# Mutating a minibinder against a Pirellulaceae ankyrin repeat protein

The target was an ankyrin repeat domain-containing protein from Pirellulaceae, possibly just one domain of it. The site was a mostly helical, largely hydrophobic surface with a few polar and acidic residues.

Target sequence: MLVLVALVGGVLTAWRHWVFWPAQQERLGELILVSFPKPQMVDEIETMVRHNPALMNQQGLMTWAAMYGSSEFCEDLLDAGCDPNESS

Starting minibinder, 90 residues: LEDEILSLMKVGSRAAFLLTVKVAELYQVLMRAIEEGDRIPPAELRREFARRRREFEEFLREHGGELPPDTVERAREIARRIEREFLAAV

Modelled complex:
């Protein structure tokens, strides 16, 4: 019983690390390239990042947030320690 | 114009980033007026622009001392250009 639970937990962790998070990162990278996003897209991006803080490392996110994000989201990124001088 | 707005955040401080956000909010109202202006009452656009302009000035009053004076002046010049274009569009 315990060995089977550990194996299932290991598979789920590997799936999350190797499949789910890279797909989320790729989707975010595609979404922030859209100029003048509609309010629904802005909400989607902000919600995605708030629910998965690992996405805060996405290249271009701070630039996107400055131009299109809400003031509250921008402050959340700063409070989480994101670099206001995005280099890339 | 977007490049000029984004140049403000190169100072690298929290205040410079938030300054950029405030200027970008003005720019977004301008672009909304250009792209959707015939679907939005002009009085609504003017009220929104005036609100964002007041927020920009309030930010500068509260935090302008945290920023290089030439960065503040650049932000004011960009904001004036955005306002001129907004008044011409609306």
């Amino acid at each position: 019983m315990l060995v089977l639970v550990a194996l299932v937990g290991g598979v789920l962790t590997a799936w999350r690390h190797w499949v789910f998070w890279p797909a989320q990162q790729e989707r975010l990278g595609e979404l922030i390239l859209v100029s003048f996003p509609k309010p629904q897209m802005v909400d989607e991006i902000e919600t995605m990042v708030r629910h998965n803080p690992a996405l805060m490392n996405q290249q271009g996110l701070m630039t996107w947030a400055a131009m299109y994000g809400s003031s509250e989201f921008c402050e959340d990124l700063l409070d989480a320690g994101c670099d206001p001088n995005e280099s890339s | 114009l977007e490049d000029e707005i984004l140049s403000l955040m190169k100072v690298g401080s929290r205040a410079a980033f938030l300054l950029t956000v405030k200027v970008a909010e003005l720019y977004q109202v301008l672009m909304r007026a250009i792209e959707e202006g015939d679907r939005i009452p002009p009085a609504e656009l003017r009220r929104e622009f005036a609100r964002r302009r007041r927020e920009f000035e309030e930010f500068l009053r509260e935090h302008g001392g945290e920023l290089p004076p030439d960065t503040v002046e650049r932000a004011r010049e960009i904001a004036r250009r955005i306002e001129r274009e907004f008044l011409a569009a609306v």

Binder helix 1 met target M67 through E2, I5 and L6. Along helix 2, R14, F17, L18 and V21 covered the patch around target A66, C74 and L78, while A24, Y27, Q28 and M31 lay against the region of target F36, M67 and Y68.

All binding effects and structures described here came from computational prediction, and none was measured in a lab. Each mutant was built on the current lead, the best design up to that point. Residues belong to the binder unless marked as the target's.

## 1. K10Y/Y27F

K10Y/Y27F left predicted affinity about the same, so the starting design remained the current lead. Position 10 only grazed target N85 as either lysine or tyrosine. F27 rested on target F36 and M67 as Y27 had, suggesting that the hydroxyl mattered little. Elsewhere, E2 gained a hydrogen bond to target Y68.

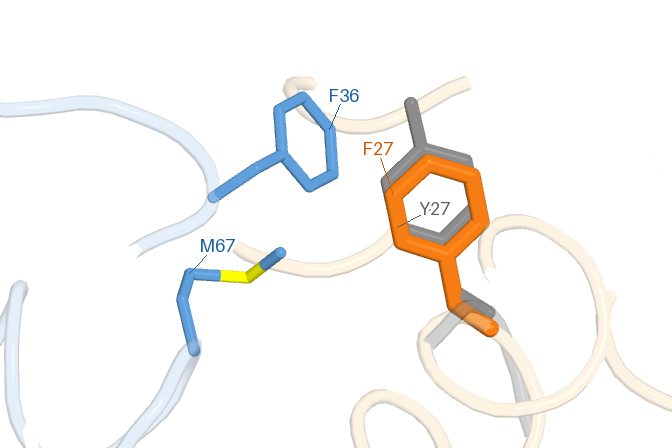
Y27F beside target F36 and M67, with the old side chain in gray, the new one in orange and target residues in blue. Here and below, any dashes link polar atoms that lie close in one sampled model; the text goes by what most predictions agree on, which may be fewer bonds.

## 2. F17Y

With F17Y, predicted affinity was higher, and this mutant became the current lead. The ring on helix 2 kept its contacts with target M62, A66, C74, L78 and P84 and added hydrogen bonds to the backbone of target M62 and A66. A hydroxyl can be costly in hydrophobic surroundings, but here it found polar partners, which probably explained the gain.

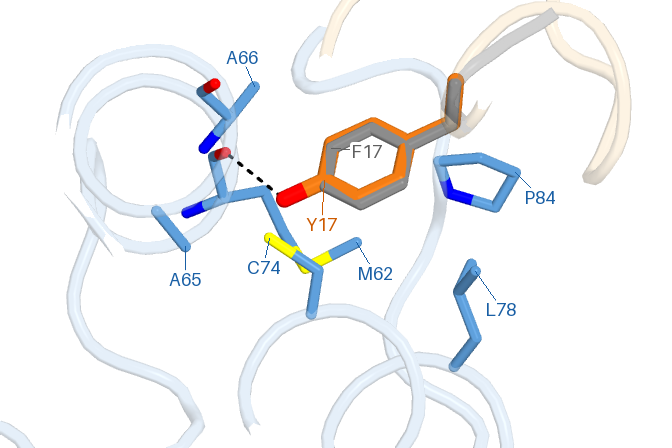
F17Y among target M62, A65, A66, C74, L78 and P84.

## 3. L45F

L45F made no real difference to predicted affinity and was dropped. Neither side chain at this helix 3 position had a lasting contact with the target, so the larger ring added nothing to the interface.

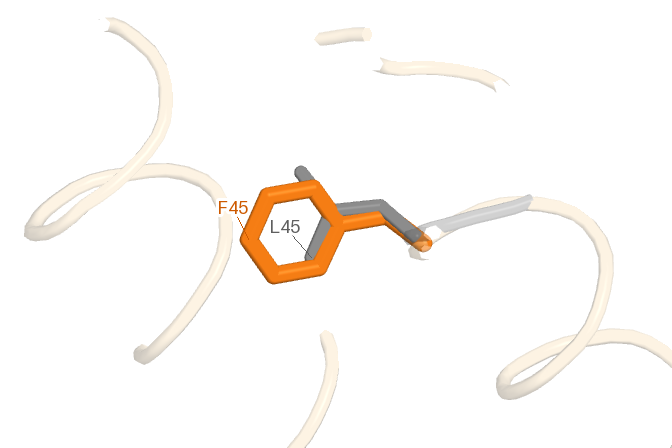
L45F, with no target residue near enough to draw.

## 4. L30R

Predicted affinity held steady with L30R, and the current lead stayed. Although position 30 lay on the main binding helix, neither leucine nor arginine engaged the target consistently, which may be why a charge was tolerated.

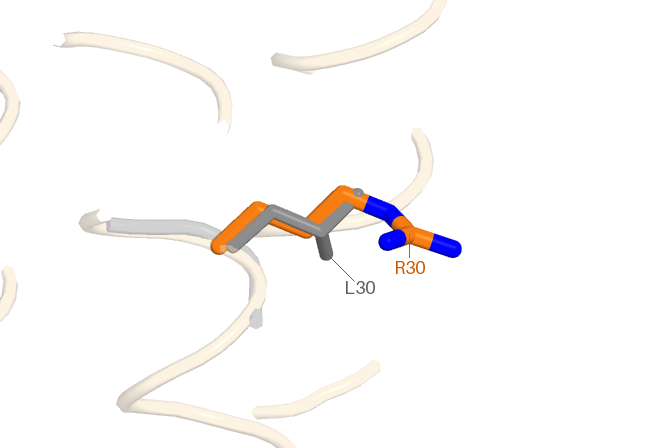
L30R, with no target residue within drawing range.

## 5. G12V/A24S

G12V/A24S gave much lower predicted affinity and was discarded. In the loop, G12 had only brushed target P84 and N85, whereas valine packed against the latter. S24 kept alanine's contact with target M67 and added a hydrogen bond to the backbone of target A66.

These added contacts did not explain the loss. Valine may have strained a loop suited to glycine, or serine may have been costly to bury, but neither mutation was tried alone.

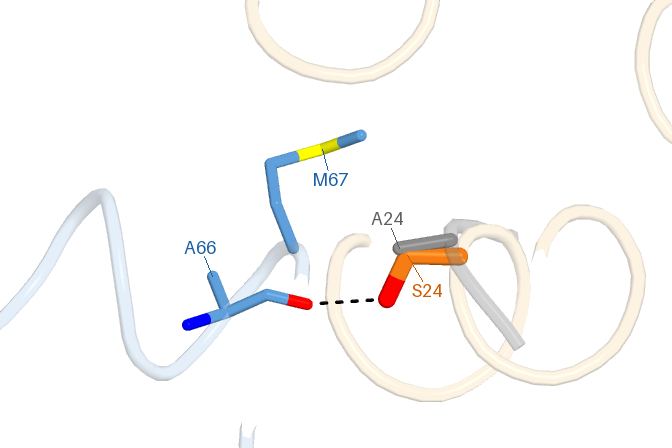
A24S next to target A66 and M67.

## 6. K10A

After K10A, predicted affinity was essentially unchanged, and lysine was retained. Alanine, like lysine and tyrosine before it, made only marginal contact with target N85. This helix 1 side chain appeared to contribute little.

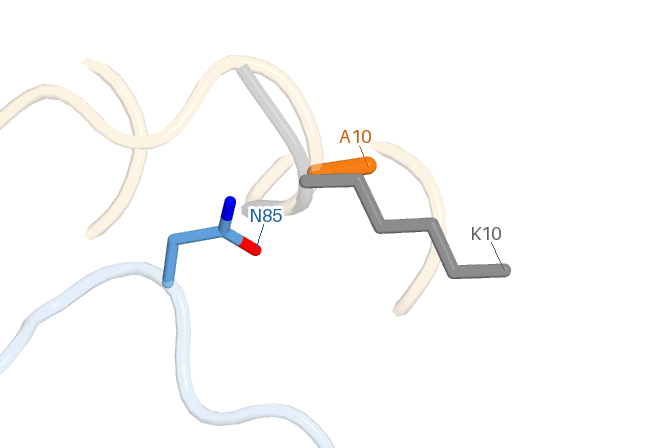
K10A near target N85.

## 7. Y17K

Predicted affinity was far lower for Y17K, so tyrosine stayed. Y17 had supplied both hydrophobic packing and backbone hydrogen bonds, while the lysine mutant could not be placed reliably. Its contacts were therefore unknown, though a flexible, charged side chain was plausibly a poor match for this nonpolar patch.

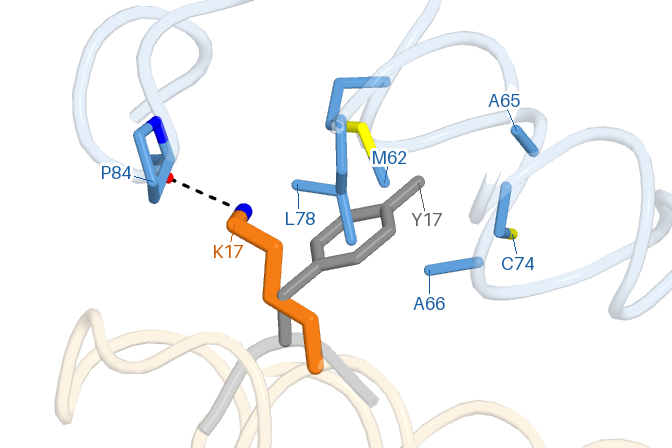
Y17K with target M62, A65, A66, C74, L78 and P84.

## 8. Y17M/M31V

Y17M/M31V came out much lower in predicted affinity and was set aside. Methionine touched the same target residues as tyrosine but lost the backbone hydrogen bonds to target M62 and A66. V31 still met target F36, and M9 gained contacts with target A66 and P84. Losing the ring and its hydroxyl was the likely cause, although the shorter side chain at 31 could have contributed.

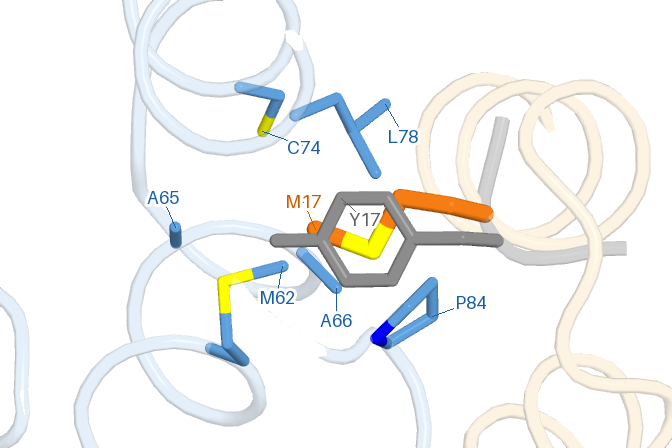
Y17M amid target M62, A65, A66, C74, L78 and P84.

## 9. E2S/Q28R

E2S/Q28R had higher predicted affinity, and both mutations joined F17Y in the current lead. On helix 1, serine retained only a trace of glutamate's contact with target M67. On helix 2, arginine preserved glutamine's hydrogen bond to the backbone of target M67 and also packed against target M67 and Y68.

Arginine's long chain and flat guanidinium group suit methionine and aromatic neighbors, so that packing may have helped. Removing the glutamate could also have mattered, and the two effects were not separated.

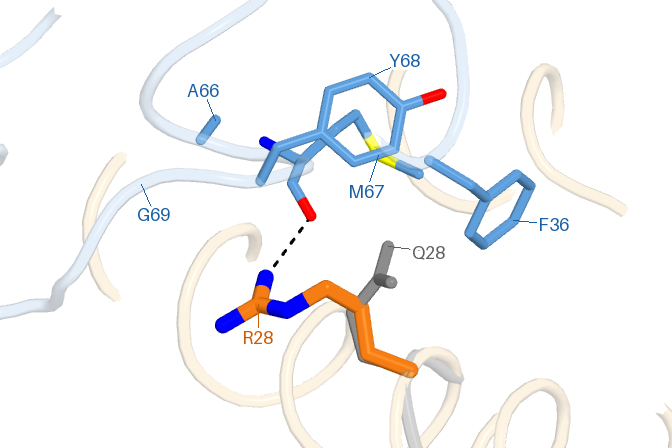
Q28R alongside target F36, A66, M67, Y68 and G69.

## 10. Y27I/R28T

Y27I/R28T lowered predicted affinity and was not kept. Isoleucine lost the ring's contacts with target F36 and M67. Threonine gave up arginine's hydrogen bond and its contact with target Y68, and merely skimmed target M67. Both replacements were shorter and beta-branched, so limited reach or a weaker helix preference in either could have been responsible.

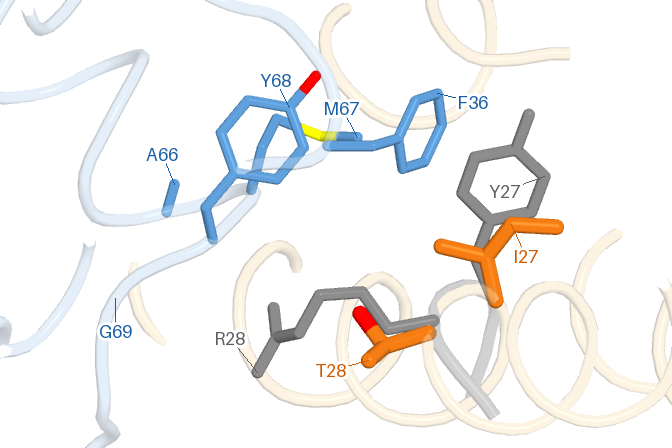
Y27I/R28T with target F36, A66, M67, Y68 and G69.

## 11. L18E

For L18E, predicted affinity was lower, and leucine stayed. L18 had leaned on target L78 from helix 2, a contact that glutamate nearly lost. Reduced hydrophobic packing was a likely reason, perhaps compounded by placing a negative charge near target E75.

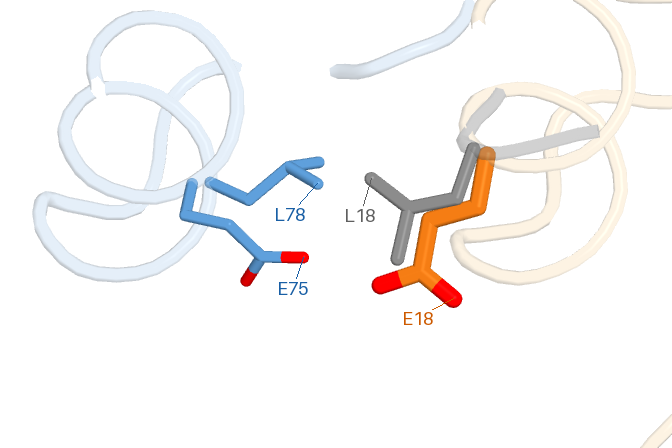
L18E beside target E75 and L78.

## 12. R14L/L18F

The R14L/L18F mutant showed lower predicted affinity, leaving the current lead in place. L14 still touched target L78 but could not form arginine's salt bridge with target D79. F18 reached target E75 as well as L78, while V21 lost contact with target C74. The missing charge pair, a shift caused by the bulkier ring, or both may have accounted for the drop.

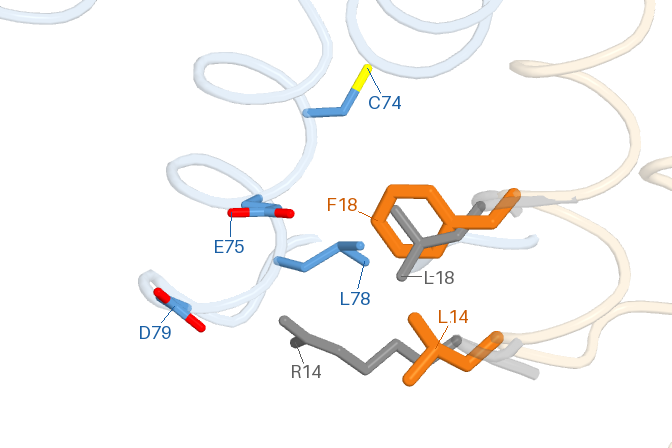
R14L/L18F near target C74, E75, L78 and D79.

## 13. Y17M/V21L

Y17M/V21L sent predicted affinity far lower and was rejected. Methionine again kept the packing at 17 without the hydrogen bonds. L21 held on to target S71 and C74 but lost valine's contact with target A66. Meanwhile, M9 picked up target M62, T63 and A66, and R28 stopped packing against target M67.

Both mutants containing Y17M fared very poorly, which pointed to the loss of tyrosine, but leucine's own effect remained unresolved.

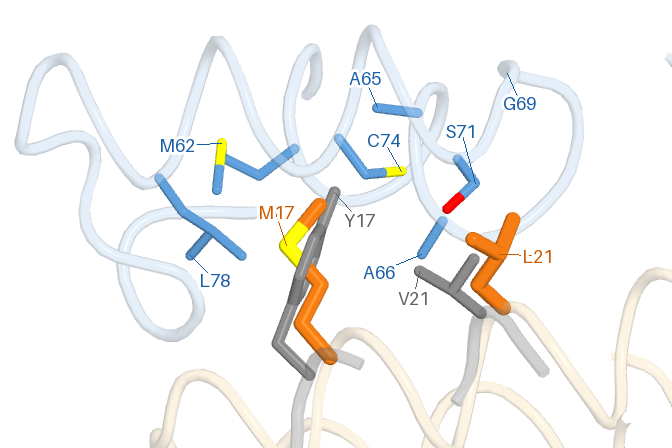
Y17M/V21L with target residues including M62, A66, S71, C74 and L78.

## 14. L6V

L6V yielded about the same predicted affinity and was not carried forward. Valine maintained leucine's contacts with target T63 and M67, and M9, one turn along helix 1, gained target M62 and T63. A smaller hydrophobic residue seemed sufficient, possibly with help from that neighbor.

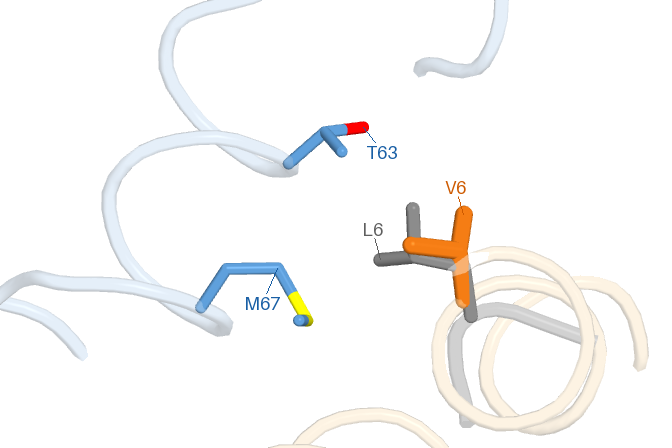
L6V next to target T63 and M67.

## 15. S2P

Predicted affinity hardly moved with S2P, so serine remained. Both residues had only glancing contact with target M67. Proline usually disrupts helices but is often accepted in the first turn, which may have applied here.

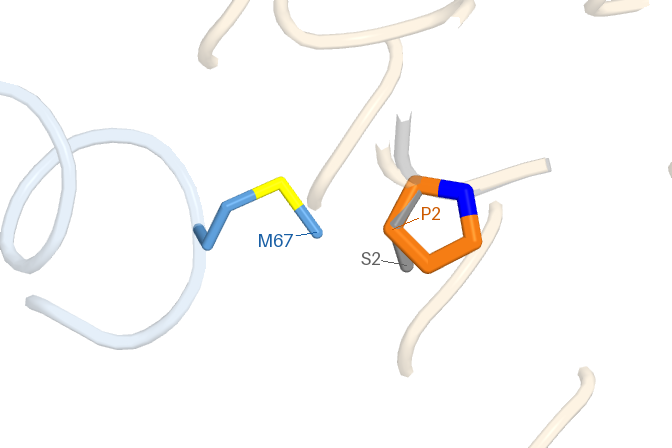
S2P near target M67.

## 16. R14F

R14F resulted in lower predicted affinity, and arginine was kept. Phenylalanine packed against target L78 and additionally reached target P84, but the salt bridge to target D79 disappeared. Together with R14L/L18F, this single mutation suggested that hydrophobic contact could not replace the charge pair.

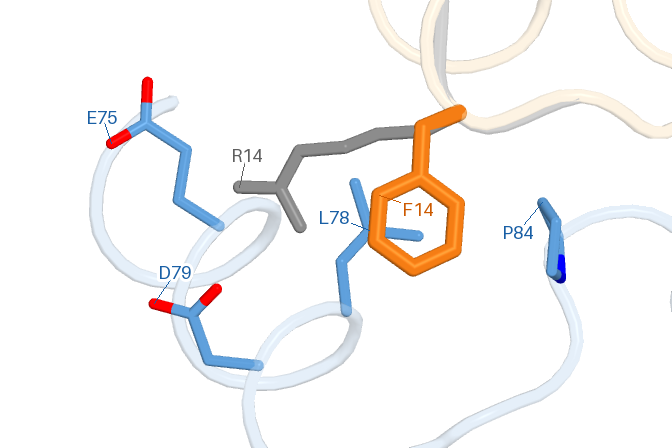
R14F with target E75, L78, D79 and P84.

## The final design and what this target wants

The best design was E2S/F17Y/Q28R, with much higher predicted affinity than the start and a confidently modelled interface.

Final sequence: LSDEILSLMKVGSRAAYLLTVKVAELYRVLMRAIEEGDRIPPAELRREFARRRREFEEFLREHGGELPPDTVERAREIARRIEREFLAAV

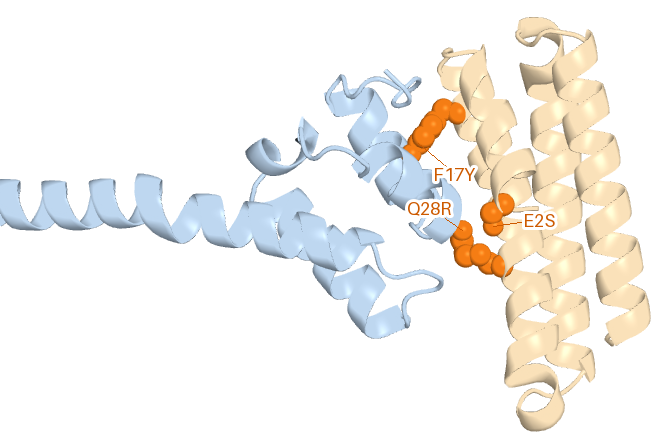
The final complex, with the target in pale blue, the binder in pale orange and the side chains changed from the start as orange spheres.

The predictions favored an interface carried by helix 2 and anchored by tyrosine at 17, whose ring covered a hydrophobic patch while its hydroxyl bonded to the backbone of target M62 and A66. Nearby, they favored arginine at 14 to pair with target D79 and leucine at 18 against target L78. Further along, the preferred combination was an aromatic ring at 27 over target F36 and M67 with arginine at 28 against target M67 and Y68, though the evidence there came from double mutants.

Nonpolar I5, L6, V21, A24 and M31 completed the modelled interface. Positions 2, 10, 30 and 45 tolerated substitution, and 6 accepted valine. The predictions argued against lysine at 17, losing the salt bridge at 14 and placing an acid at 18. They also disfavored both pairs containing Y17M, shortening 27 and 28 together, and G12V/A24S, where extra contacts accompanied much lower predicted affinity.